An acidic surface beside exposed hydrophobic side chains poses two problems for a binder: carboxylates give up their water reluctantly unless offered polar partners, while nonpolar groups need a close-fitting cover. This site, on a GAF domain-containing protein from Bacteroidota, combined both, and the binder was a nanobody. All structures and outcomes here came from computational prediction, and real binding may differ.

Target sequence: MEGEEDMVANMANISAIIKEMFGFHWVGFYLVKGNELVLGPFQGPVACTRIKFGKGVCGSSWERKETIIVDDIDKFPGHIVCSPLSKSEIVVPIVADGEVIAVLDIDSENYGEFDGEDRGFLEEISRIIVKRE

Starting nanobody, numbered sequentially rather than by an antibody scheme: QVQLQESGGGLVQAGGSLRLSCAASGRTFSTLAMGWFRQAPGKEREFVAAVKSSGSKTYNADSVKGRFTISRDNAKNTVSLQMNSLKPEDTAVYYCAAGPEAARSPIGYIYWGQGTQVTVSS

At the start, the binder's CDR2 faced the acidic side. Its Lys52 formed salt bridges with target Asp115 and Asp118, its Ser53 hydrogen-bonded to target Glu117, and its Lys57 reached the backbone of a target loop at Gly112 and Glu113. CDR3 lay across the target's helical residues Glu20, Met21, Phe22 and Phe121.

The first mutant, p.Pro100Arg + p.Glu101Met in CDR3, was expected to enhance affinity over the starting design. Proline had only grazed target Phe121, whereas arginine lay against it and formed a salt bridge with target Glu124. Methionine kept the glutamate's contacts with target Phe22 and Phe121 without placing a negative charge beside target Asp118. Either swap could have helped, and both were carried forward.

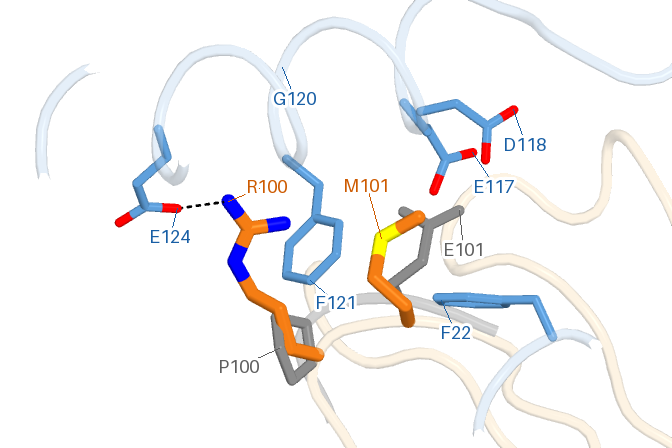
The swaps p.Pro100Arg + p.Glu101Met near target Phe22, Asp118, Phe121 and Glu124, with old side chains gray, new ones orange and target residues blue. The close-ups each come from a single predicted structure, whose polar contacts are dashed; the description keeps to bonds found in a majority of the models.

With p.Arg100His + p.Ser105Thr, affinity was expected to fall far below that of the best design so far. The shorter, mostly neutral histidine lost the salt bridge to target Glu124 and scarcely reached Phe121. Threonine added a hydrogen bond to the backbone of target Met21, but binder Ser54 lost the one it had been making to target Glu117. The pair was dropped.

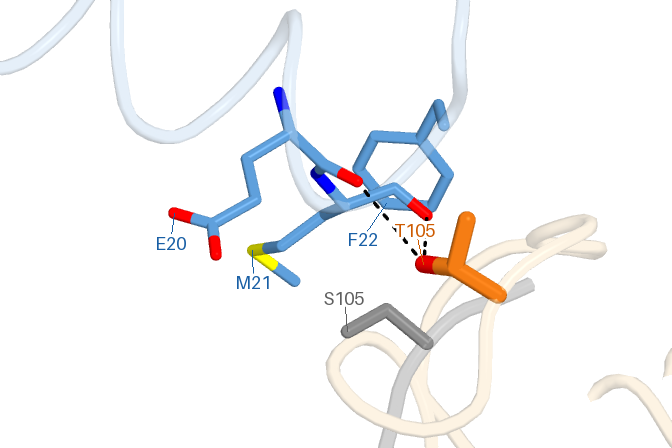
The p.Ser105Thr swap beside target Glu20, Met21 and Phe22.

The mutant p.Ser54Tyr + p.Met101Leu was also expected to reduce affinity sharply. In CDR2, tyrosine rested against target Glu117 without serine's hydrogen bond, and binder Lys52 lost contact with that glutamate. Leucine still touched target Phe22 and Phe121 but met Glu117 instead of Asp118. The missing hydrogen bond or leucine's branched shape may have been responsible, and neither swap was kept.

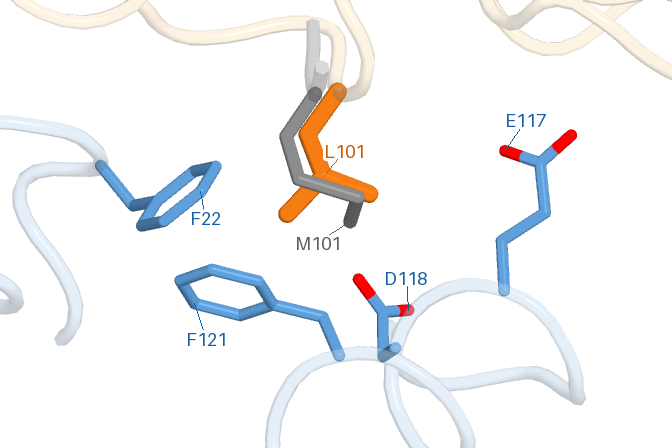
The p.Met101Leu swap among target Phe22, Glu117, Asp118 and Phe121.

For p.Lys52His + p.Ser54Asn, both in CDR2, a large drop in affinity was expected. Histidine touched target Glu117 but replaced neither of lysine's salt bridges, to Asp115 and Asp118. Asparagine, though polar, only brushed Glu117. The acidic cluster was left short of partners, which probably explained the loss.

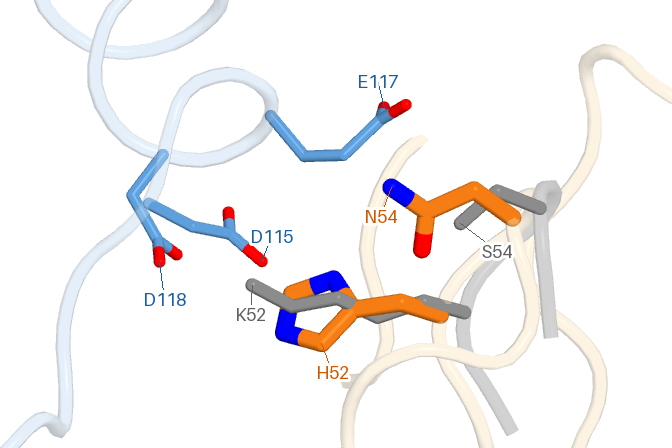
The swaps p.Lys52His + p.Ser54Asn facing target Asp115, Glu117 and Asp118.

Combining p.Ser54Val + p.Ala103Phe was expected to reduce affinity. Phenylalanine in CDR3 contacted both target Met21 and Phe22, where alanine had touched Met21. Valine, however, set a nonpolar group against target Glu117 in place of a hydrogen bond, and binder Lys52 again lost touch with that residue. Any benefit from the ring may have been masked, and both swaps were discarded.

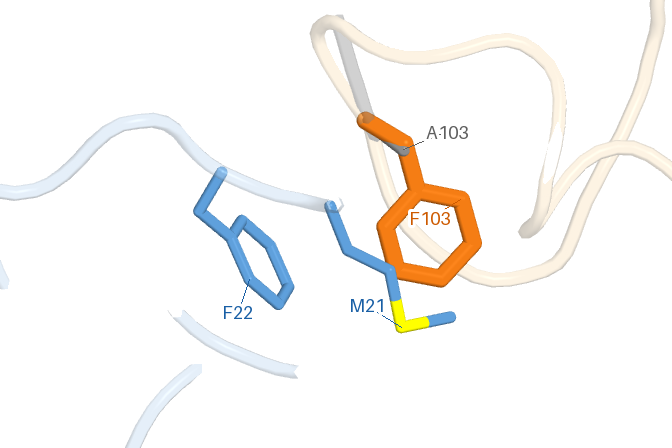
The p.Ala103Phe swap next to target Met21 and Phe22.

The mutant p.Ser53Ala + p.Ile110Asp was expected to enhance affinity, and it became the best design so far. Binder position 53, which had been bonding to target Glu117 through its side chain, now did so through its backbone, so the hydroxyl appeared dispensable. Binder position 110, in CDR3, made no lasting target contact as either residue, leaving its contribution unexplained.

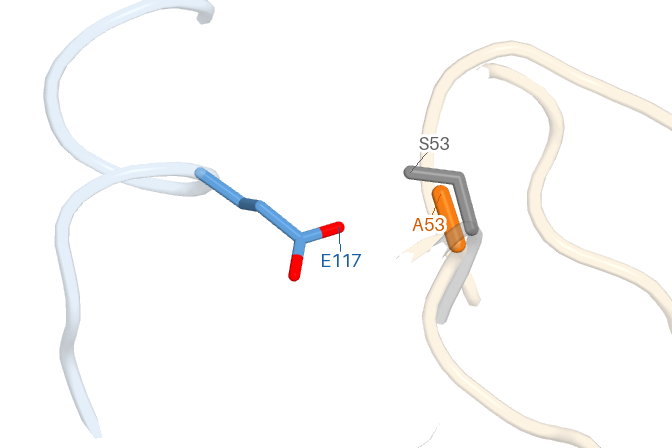
The p.Ser53Ala swap beside target Glu117.

Lower affinity was expected from p.Lys52Arg + p.Ala103Pro. Arginine kept the salt bridges to target Asp115 and Asp118 and added one to Glu117, while proline touched target Met21 and Phe22 as alanine by then did. Binder Ser56 gained a hydrogen bond to Glu117, but binder Ala53 lost its backbone bond there. Extra charge pairing was not enough to carry this mutant forward.

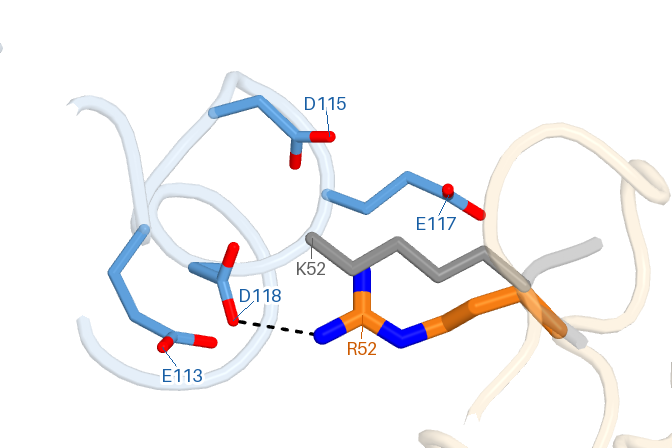
The p.Lys52Arg swap among target Glu113, Asp115, Glu117 and Asp118.

The pair p.Lys57Thr + p.Ser105Tyr was expected to reduce affinity greatly. Lysine had bonded to the backbone of target Gly112 and Glu113 and formed a salt bridge with Glu113, while serine had sat against target Glu20 and Met21. The mutant could not be placed reliably on the target, so its contacts were unknown. Lost charge and added bulk were both possible causes.

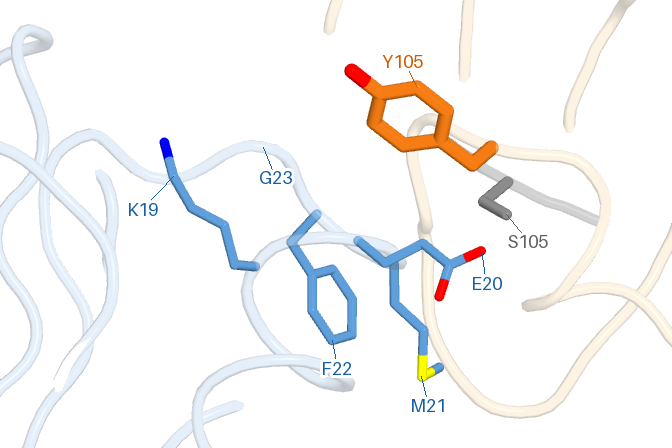
The p.Ser105Tyr swap near target Glu20, Met21 and Phe22.

The mutant p.Lys52Arg + p.Ile107Val was expected to reduce affinity. Valine preserved isoleucine's CDR3 contacts with target Glu20 and Met21, and arginine preserved the salt bridges to target Asp115 and Asp118. Binder Ala53 lost its backbone bond to target Glu117, as in the earlier Arg52 mutant, suggesting that the broader guanidinium group disturbed the fit of CDR2.

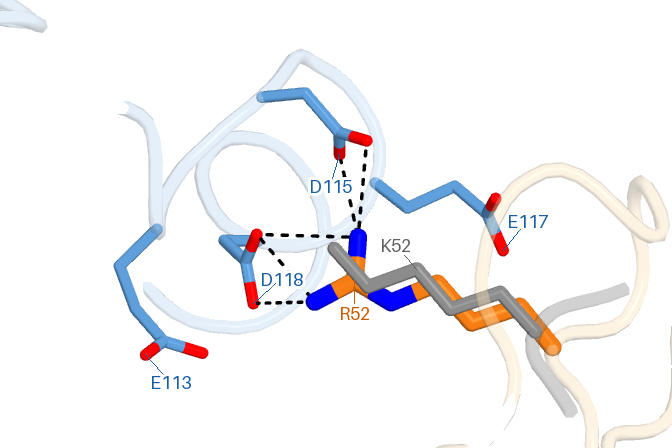
The p.Lys52Arg swap with target Asp115, Glu117 and Asp118 nearby.

Affinity was likewise expected to decline with p.Lys57His + p.Ile107Asp. Histidine lay along target Asn110, Gly112 and Glu113 and bonded to the backbone of Tyr111, but lacked lysine's salt bridge. Aspartate gave up contact with target Glu20 and hardly met Met21, a poor partner for a charge. CDR2 seemed to shift, with binder Lys52 and Tyr59 gaining contacts to target Glu113 while binder Lys52, Ala53 and Ser54 let go of Glu117.

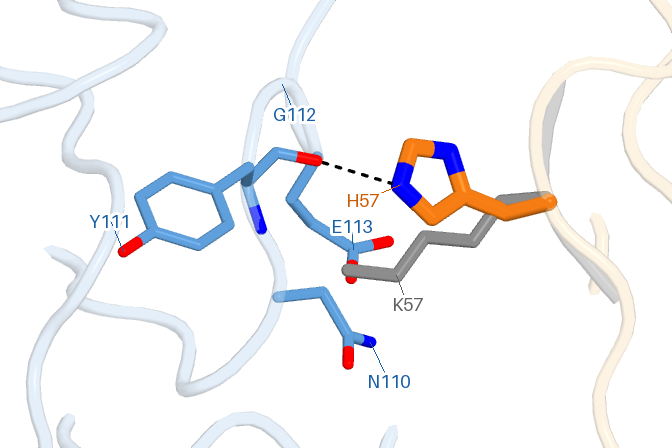
The p.Lys57His swap by target Asn110, Tyr111, Gly112 and Glu113, with the old binder overlaid on the new pose.

The mutant p.Ser56Lys + p.Arg104Ile was expected to enhance affinity, and it took over as the best design so far. Isoleucine retained arginine's backbone-to-backbone hydrogen bond with target Met21 and its contact with Phe22, offering a nonpolar partner to that ring. Serine had skimmed target Asp115 and Glu117; lysine made no stable contact, though its charge may have suited the acidic surroundings. Binder Ser54 gained a backbone bond to Glu117, and binder Lys57 settled against target Glu113. Neither swap could be credited alone.

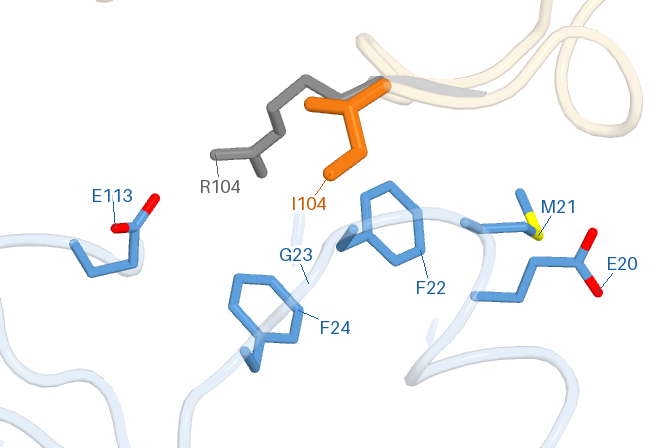
The p.Arg104Ile swap near target Glu20, Met21, Phe22 and Gly23.

A steep loss of affinity was expected for p.Tyr59Phe + p.Ala102Leu. Phenylalanine lacked the hydroxyl through which tyrosine, in CDR2, could bond to target Glu113, and leucine enlarged a CDR3 residue that had only lightly touched target Phe22. No dependable binding geometry emerged, so the cause remained uncertain.

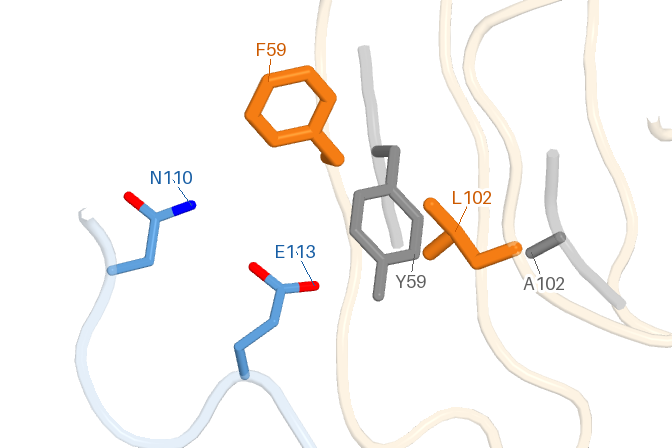
The swaps p.Tyr59Phe + p.Ala102Leu, shown with target Asn110 and Glu113.

The mutant p.Tyr59Glu + p.Ser105Tyr was expected to reduce affinity heavily, and it too gave no trustworthy placement. Glutamate put a negative charge where tyrosine had bonded to target Glu113, and a large ring replaced the serine beside target Glu20. Each position had now featured in another such mutant, but neither had been changed alone.

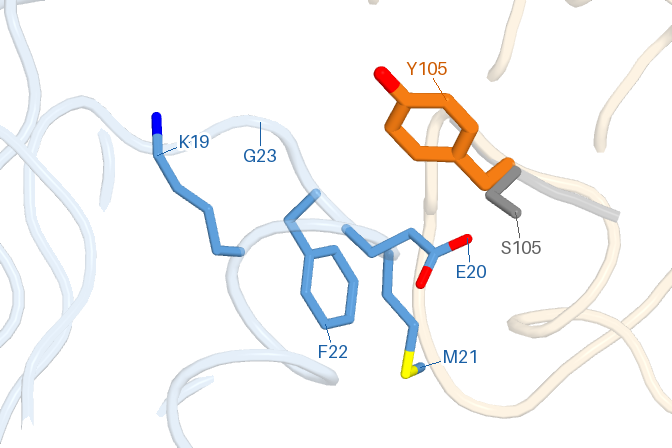
The p.Ser105Tyr swap alongside target Glu20, Met21 and Phe22.

With p.Ser54Glu + p.Ile104Gln, affinity was expected to decrease. Glutamate kept the backbone bond to target Glu117 but traded serine's side-chain bond for a close approach of like charges. Glutamine kept the backbone bond to target Met21 and bonded to the backbone of Phe22 instead of resting against that residue. Binder Lys57 also lost its close contact with target Glu113. Repulsion and poorer nonpolar contact may both have contributed.

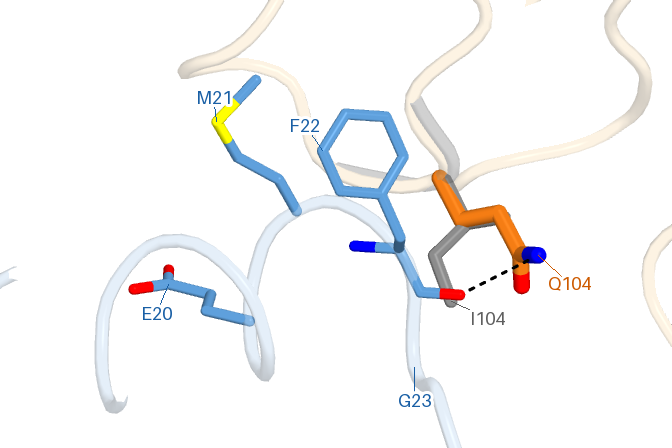
The p.Ile104Gln swap beside target Met21, Phe22 and Gly23.

The mutant p.Ala53Leu + p.Arg100Trp was expected to reduce affinity substantially. Tryptophan lay against target Phe121 but, like histidine earlier, lost the salt bridge to Glu124, suggesting that contact with the ring was not sufficient. Leucine kept the backbone bond to target Glu117 and pressed against it, while binder Ser54 lost its side-chain bond there. Binder Ser105 regained contact with target Met21, but the pair was dropped.

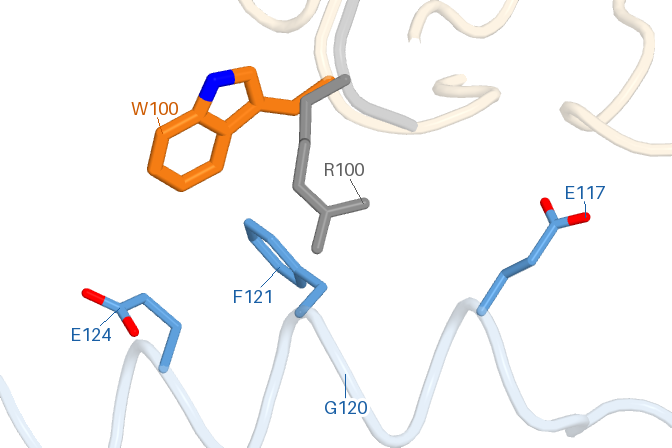
The p.Arg100Trp swap near target Glu117, Gly120, Phe121 and Glu124.

The best design overall carried p.Ser53Ala + p.Ser56Lys + p.Pro100Arg + p.Glu101Met + p.Arg104Ile + p.Ile110Asp. It was expected to enhance affinity greatly over the starting design, although its interface was predicted with only moderate confidence.

Final sequence: QVQLQESGGGLVQAGGSLRLSCAASGRTFSTLAMGWFRQAPGKEREFVAAVKASGKKTYNADSVKGRFTISRDNAKNTVSLQMNSLKPEDTAVYYCAAGRMAAISPIGYDYWGQGTQVTVSS

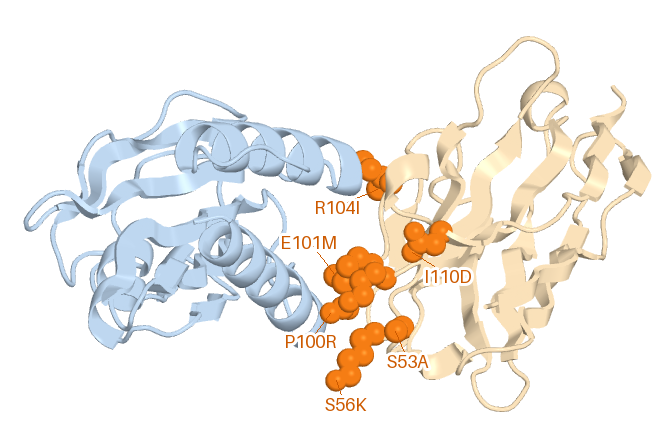
The final complex, with the target pale blue, the binder pale orange and side chains that differ from the start as orange spheres.

On the acidic side, the predictions favored lysine at binder position 52 for target Asp115 and Asp118, small residues at 53 and 54 bonding to target Glu117, including a serine hydroxyl at 54, and binder Lys57 and Tyr59 beside target Glu113. In CDR3 they favored arginine at 100, spanning target Phe121 and Glu124, and flexible, uncharged methionine at 101, between target Phe22 and Phe121. Isoleucines at binder positions 104 and 107 and small residues at 103 and 105 covered target Glu20, Met21 and Phe22, with the backbone of 104 bonded to Met21.

Because the swaps came in pairs, the warnings were inferences. The predictions disfavored acidic side chains facing the target's carboxylates, removal of the binder's salt bridges, arginine at binder position 52, bulk at 53, 54 or 105, and new contacts gained at the cost of the hydrogen bonds to target Glu117.